Scientist: The target is RNA pyrophosphohydrolase from Alphaproteobacteria: MPELPYRRNVGAALFNRAGQVLIARRADVATEAWQLPQGGLDEGEEPRAAVLRELAEEIGTDRAEIIGEVPEWLRYDLPPELVGKALGGRYRGQMQKWFALRFLGRDEDIRLDLDPHPEFDAWRWEALAALPSLVVPFRRPVYERLVEAFTEFTRS

The starting minibinder is: GLERLEEILFHLMDDAHYLRKQIDRNGGRMTPELRELVEEEIPVLEEFLEEYVRAARRQPGDPEYERRMAFAASVQRIIEFMRARLAAQQ

Structure prediction before any mutation:
């Protein structure tokens, strides 16, 4: 029985000086859904480099320093209906390396409109503990783990 | 139900945004591998979008109807983007 791999992804918990995280609203989904910035790794790309690239692409700035990480990769399985179909049937889901970062810029540096096809249409600073209730249900277990792992950074 | 189809389409939209980023980073050009993924993804998106729209239209009095049709339009726009990029390769 072939075992399909997970597509590698990175995610960013970007903390401001007040210990809040940047959360962004998906522009293109059926419900109002907020999430942290995230994206796929390029071939051969190191996760630490990828997370800064994703910030630059998704929120217009990479003025941040990595201050922590979840030690394990966190997984999302595809719905059974998509296994063998999505992305040429190559993956069983995503595996995500999560970083905590300190934002080193100003709020004015955050731009969602630099990408010609933006994934997000709004952003705000939010309490880390509130995130699991704001994301779509299938993401919730990952976000609960992020709350557990990154609570130390909410004390600025 | 409609909620399950929305979850499926949400996952497919994540994949589509991943593919869009790969295309954009390469200046709109596609490797043979990327082209194949895009060609294969379009019919999967279309299959579930068609089912979603059909199911949503069976419930026209649903207070969520306009939101659901707006979501369907977003999925359609991504399909159109991918088709346009494929046509530009040829």
């Amino acid at each position: 029985m072939p075992e399909l791999p997970y597509r590698r992804n990175v995610g960013a918990a970007l903390f401001n000086r007040a210990g809040q995280v940047l959360i962004a609203r998906r522009a293109d989904v059926a419900t109002e859904a907020w999430q942290l910035p995230q994206g796929g790794l390029d071939e051969g790309e190191e996760p630490r480099a990828a997370v800064l690239r994703e910030l630059a692409e998704e929120i217009g700035t990479d003025r941040a320093e990595i201050i922590g990480e979840v030690p394990e990769w966190l997984r999302y399985d595809l719905p059974p209906e998509l296994v063998g179909k999505a992305l040429g049937g190559r993956y069983r889901g995503q595996m995500q390396k999560w970083f905590a970062l300190r934002f080193l810029g100003r709020d004015e540096d955050i731009r969602l409109d630099l990408d010609p096809h933006p994934e997000f249409d709004a952003w705000r600073w939010e309490a880390l503990a509130a995130l699991p209730s704001l994301v779509v249900p299938f993401r919730r277990p990952v976000y609960e783990r992020l709350v557990e792992a990154f609570t130390e950074f909410t004390r600025s | 139900g409609l909620e399950r189809l929305e979850e499926i389409l949400f996952h497919l939209m994540d994949d589509a945004h991943y593919l869009r980023k790969q295309i954009d980073r390469n200046g709109g050009r596609m490797t043979p591998e990327l082209r194949e993924l895009v060609e294969e993804e379009i019919p999967v998106l279309e299959e579930f979008l068609e089912e979603y729209v059909r199911a949503a239209r069976r419930q026209p009095g649903d207070p969520e109807y306009e939101r659901r049709m707006a979501f369907a339009a977003s999925v359609q726009r991504i399909i159109e983007f991918m088709r346009a990029r494929l046509a530009a390769q040829q």

Colleague: All structures and outcomes here are computed predictions, so experiments could show something different.

Scientist: How does the first trial, Y18N/K21L in the binder's first helix, compare with the start?

Colleague: It ranks lower, so the start remains the baseline. Leucine cannot keep Lys21's salt bridges to target Glu54 and Glu58, and the shorter Asn18 only grazes target Arg7, where tyrosine rested. Either loss could be responsible.

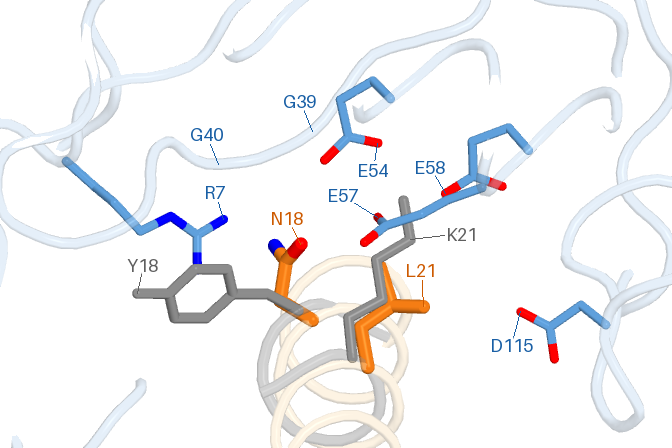
K21L and Y18N near target Arg7, Glu54 and Glu58, with old side chains gray, new ones orange and target residues blue. Throughout, dashed lines are the polar contacts of just the one model drawn; the discussion ignores those that don't recur across predictions.

Scientist: What about E7L/F10E/Y18T/R67W?

Colleague: That ranks about level, and the baseline stays. Binder Glu10 loses phenylalanine's contacts with target Arg26, Val29 and Ala33, while Thr18 adds a hydrogen bond to target Arg7. Binder Leu7 and Trp67 still meet target Phe138 and Thr31, respectively. Gains and losses may cancel.

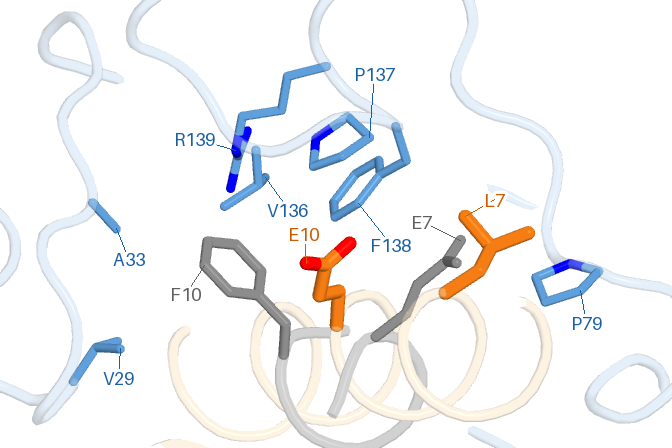
F10E and E7L beside target Val29, Ala33, Val136 and Phe138.

Scientist: And H11Y/H17N?

Colleague: The ranking hardly moves, so neither is kept. Binder Tyr11 preserves a ring against target Pro79 and Phe138 and hydrogen-bonds to the target's Asp77 backbone. Binder Asn17 trades a hydrogen bond with target Asp28 for one with Glu119. Both seem to fill roughly their predecessors' roles.

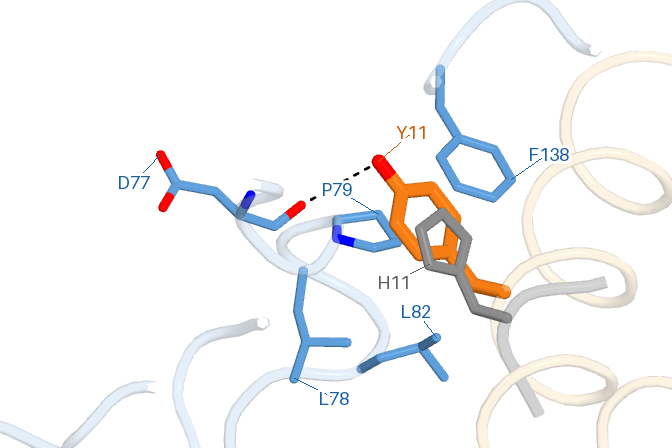
H11Y with target Asp77, Leu78, Pro79 and Phe138.

Scientist: What does Y18Q/R25N/L37V/F48K do?

Colleague: It is predicted to impair binding and is dropped. Short, neutral asparagine forfeits Arg25's salt bridges to target Asp42, Glu54 and Glu57. On the binder's second helix, Val37 no longer reaches target Leu87, and Lys48 loses the ring's fit against target Glu81 and Leu82. Charge pairing and nonpolar contact suffer together.

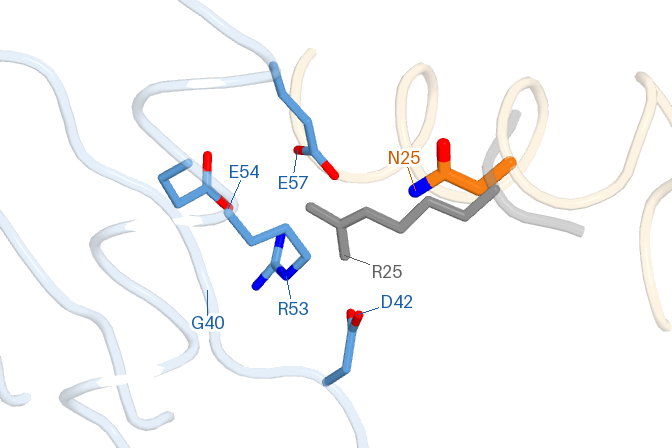
R25N facing target Asp42, Glu54 and Glu57.

Scientist: How does M13A/Y18K/F71L/I78E fare?

Colleague: It scores far below the baseline. Glu78, on the binder's third helix, puts a negative charge near target Asp28. Binder Lys18 hydrogen-bonds to target Gln94 but brings a positive charge beside target Arg7, which loses its salt bridge to binder Asp15. Repulsion is plausible at both sites, though neither is isolated.

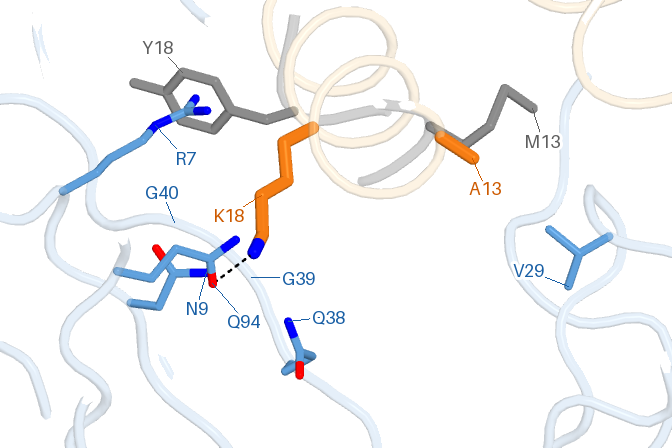
Y18K and M13A among target Arg7, Val29 and Gln94.

Scientist: What happens with F10M/F81R?

Colleague: This pair ranks higher and becomes the baseline. Binder Met10 keeps target Val29 and Phe138 from phenylalanine's wider footprint, while Arg81 only brushes target His117. Elsewhere, binder His11 reaches target Leu82, and binder Ser74 hydrogen-bonds to the target's Ala30 backbone. The helices may settle better, but the mutated residues' own contacts don't explain the gain.

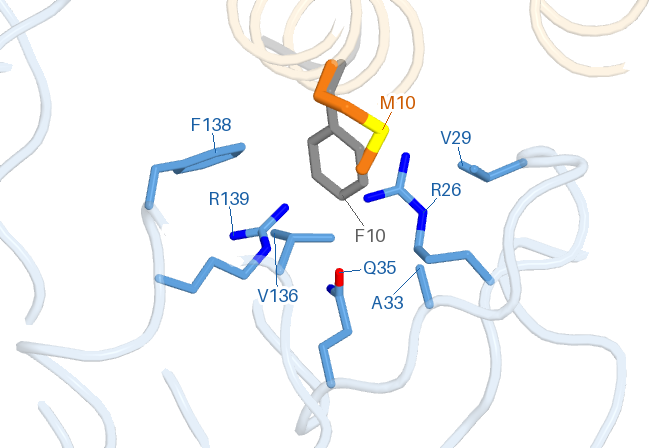
F10M surrounded by target Arg26, Val29, Ala33 and Phe138.

Scientist: And adding R4H/M13L to that?

Colleague: It is predicted to improve binding, and both carry forward. Binder His4 replaces a salt bridge to target Glu81 with a hydrogen bond and close contact. Binder Leu13 sits more loosely by target Asp28 and Val29 than methionine did. The contacts offer no clear reason for the improvement.

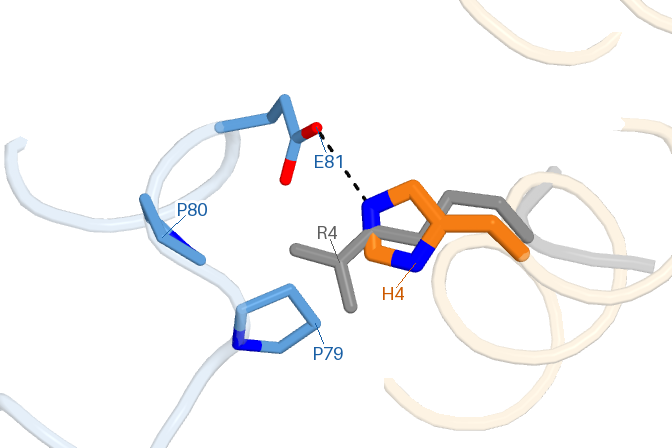
R4H next to target Pro79, Pro80 and Glu81.

Scientist: Where does D14W/D15Y/K21Y/E40L land?

Colleague: Far below the baseline, so it is discarded. The aromatic replacements on the first helix make contacts but erase salt bridges: binder Asp14's to target Arg26 and Arg139, Asp15's to target Arg7, and Lys21's to target Glu54, Glu57 and Glu58. Binder Leu40 settles against target Gly88. Bulk seems a poor substitute for complementary charge here.

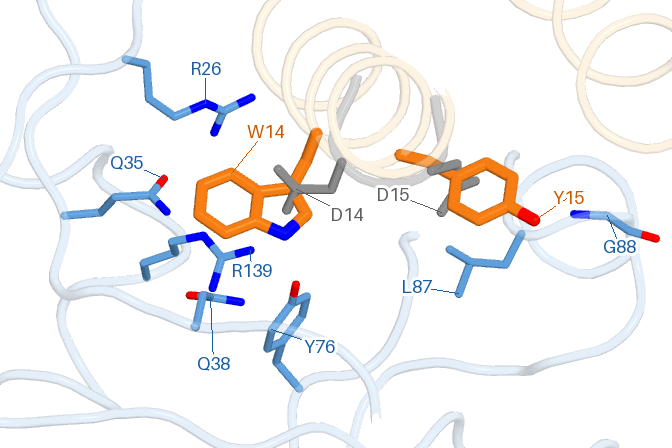
D14W and D15Y with target Arg26, Leu87, Gly88 and Arg139.

Scientist: How about D14N/E40S?

Colleague: It scores about the same and isn't adopted. Binder Asn14 holds target Arg26 and Arg139 through hydrogen bonds, and Ser40, like the glutamate, scarcely meets target Gly88. This suggests that position 14 can do without a charge if a similarly shaped polar group engages both arginines.

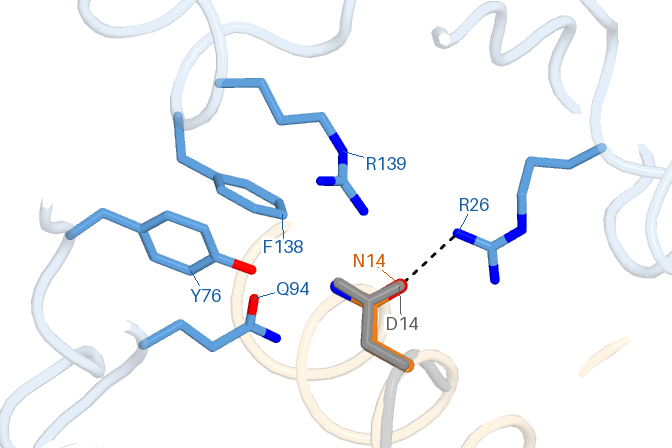
D14N near target Arg26 and Arg139.

Scientist: What comes of E7L/I8H/M10Y/I78A?

Colleague: That trial ranks far lower, leaving the baseline in place. Binder His8 puts a polar ring against target Pro79 and Leu82 and hydrogen-bonds to target Glu81, which loses its contact with binder His4. Binder Ala78 falls short of target Asp28, Tyr10 leans on target Val136 and Phe138, and Leu7 keeps the same neighbours. Disturbing the Glu81 region may be costly, but any of the mutations could contribute.

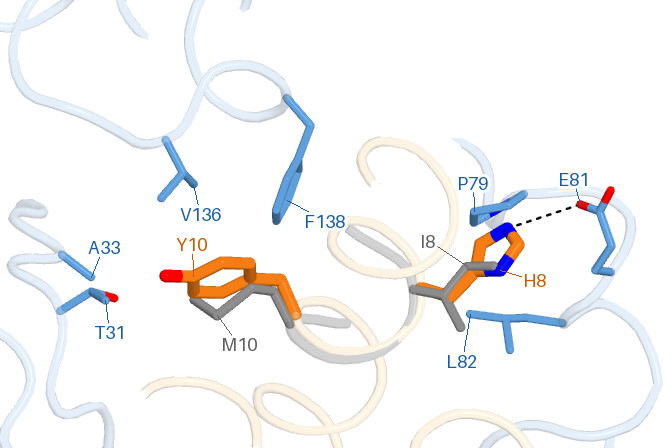
M10Y and I8H alongside target Pro79, Glu81, Leu82 and Phe138.

Scientist: And M10D/L37E?

Colleague: It is predicted to impair binding, so neither stays. Binder Glu37 gains a salt bridge to target Arg90 but gives up target Leu87, while binder Asp10 places a charge against target Phe138. The new bridge may not repay the lost nonpolar contact and the cost of stripping water from aspartate.

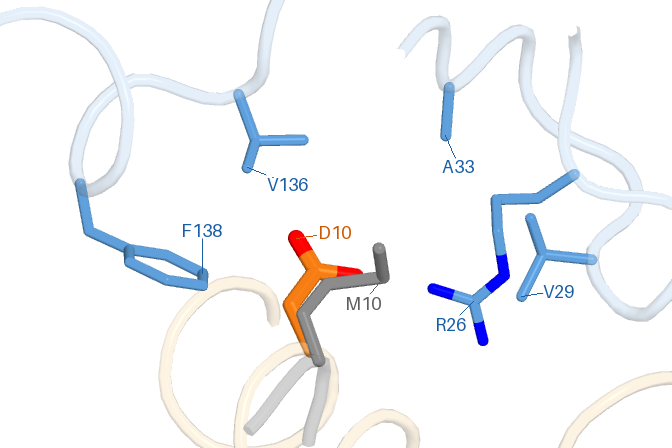
M10D near target Arg26, Val136 and Phe138.

Scientist: What is the result of H17V/Q22K/E33D/R85M?

Colleague: It scores above the baseline and replaces it. Two glancing contacts become salt bridges: binder Lys22 with target Asp42, and binder Asp33 with target Arg90. Binder Val17 lies against target Glu119 without histidine's hydrogen bond, and binder Lys21 now pairs with that glutamate instead of target Glu57. Binder Met85 has no lasting contact. The added charge pairs probably help, though the mutations share the credit.

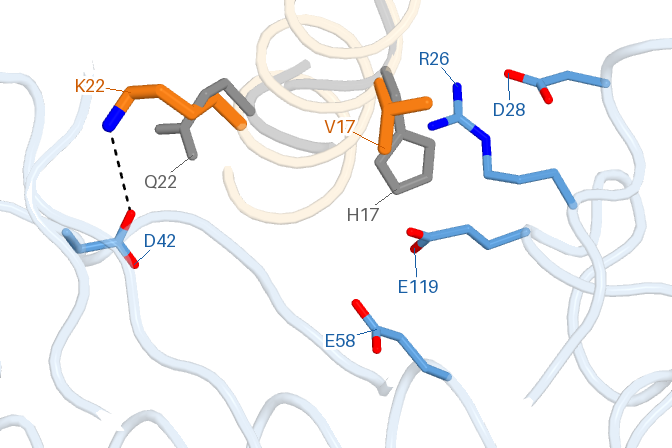
H17V and Q22K with target Asp28, Asp42 and Glu119.

Scientist: How does I8N/R25Y/L37E/E41F compare?

Colleague: It ranks far lower and is set aside. Binder Tyr25 loses arginine's salt bridges to the target's acidic cluster, and Asn8 loses target Pro79. Binder Glu37 pairs with target Arg90, but Phe41 cannot make glutamate's hydrogen bond to the target's Leu87 backbone. That leucine also loses contact with binder positions 18, 19 and 37, so several anchors appear to loosen at once.

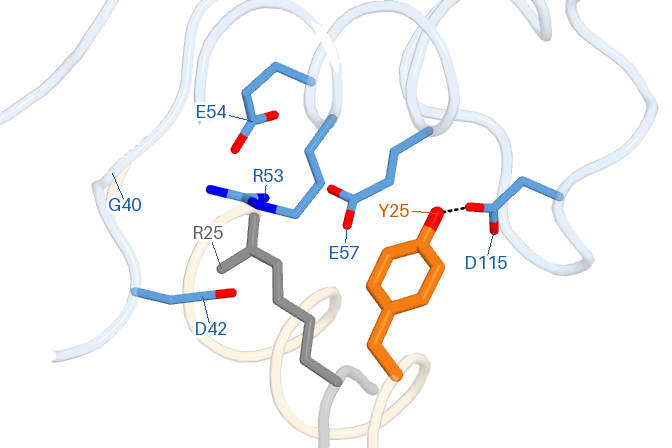
R25Y opposite target Asp42, Glu54, Glu57 and Asp115.

Scientist: What about M10Y/L13A?

Colleague: It roughly ties with the baseline, which stands. Binder Tyr10 lies against target Val29, Ala33, Val136 and Phe138, which methionine only skims in this baseline, and Ala13 is as peripheral as leucine. More contact at this nonpolar patch brings no evident benefit.

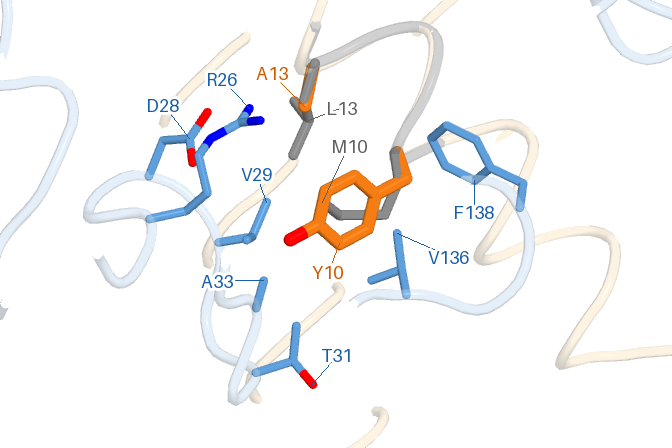
M10Y and L13A by target Val29, Ala33, Val136 and Phe138.

Scientist: And D14T/R25K/E47G/R81Y?

Colleague: The combination scores below the baseline and isn't kept. Binder Thr14 hydrogen-bonds to target Arg26 but misses Arg139, and binder Lys25 bridges to target Asp42 and Glu57 but misses Glu54. Binder Gly47 removes the salt bridge to target Lys85 and may destabilize the second helix. Binder Tyr81's new hydrogen bond to target His117 apparently doesn't compensate.

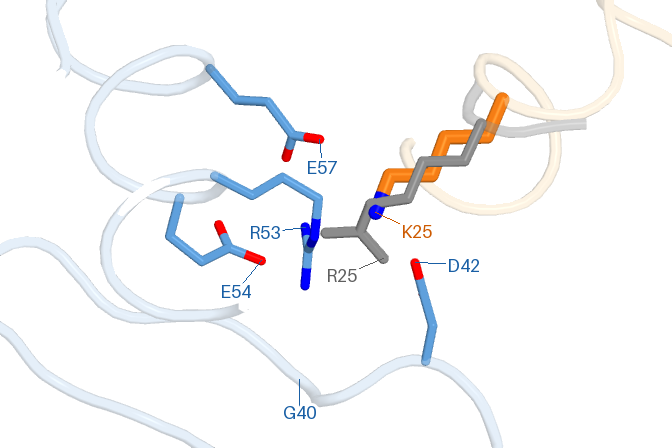
R25K near target Asp42, Arg53, Glu54 and Glu57.

Scientist: Which design is best overall?

Colleague: The one carrying R4H/F10M/M13L/H17V/Q22K/E33D/F81R/R85M, which ranks far higher than the start and has a confidently predicted interface: GLEHLEEILMHLLDDAVYLRKKIDRNGGRMTPDLRELVEEEIPVLEEFLEEYVRAARRQPGDPEYERRMAFAASVQRIIERMRAMLAAQQ

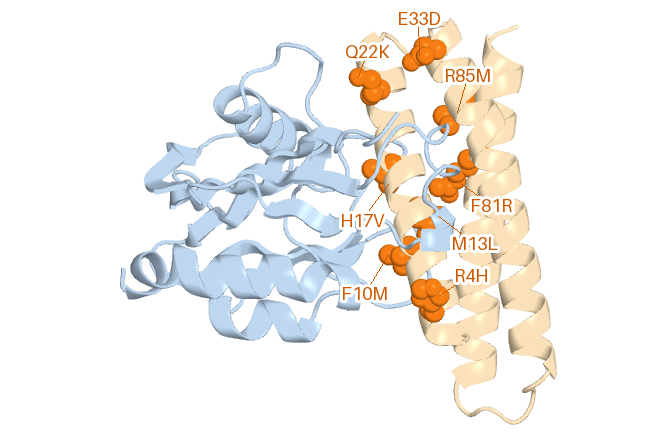
The final complex, with the target pale blue, the binder pale orange and side chains that differ from the start as orange spheres.

Scientist: So what does this target want from a binder?

Colleague: The predictions favor a first helix that matches the target's charges. Binder Lys21, Lys22 and Arg25 supply long, positive side chains for target Asp42, Glu54, Glu57, Glu58 and Glu119. Binder position 14 suits aspartate or asparagine, reaching both target Arg26 and Arg139. On the second helix, acidic Asp33 and Glu47 pair with target Arg90 and Lys85, while binder Glu41 holds the target's Leu87 backbone.

They also favor nonpolar cover: binder Ile8, Leu12 and Phe48 around target Leu82, binder Tyr18, Leu19 and Leu37 around target Leu87, and a ring at binder position 11 against target Pro79 and Phe138. Binder position 10 is more tolerant.

Because the mutations come in groups, these preferences are inferences. They argue against putting like charges near target Arg7 or Asp28, swapping the first helix's central salt bridges for aromatic bulk, making binder position 8 polar, or uncovering target Leu87.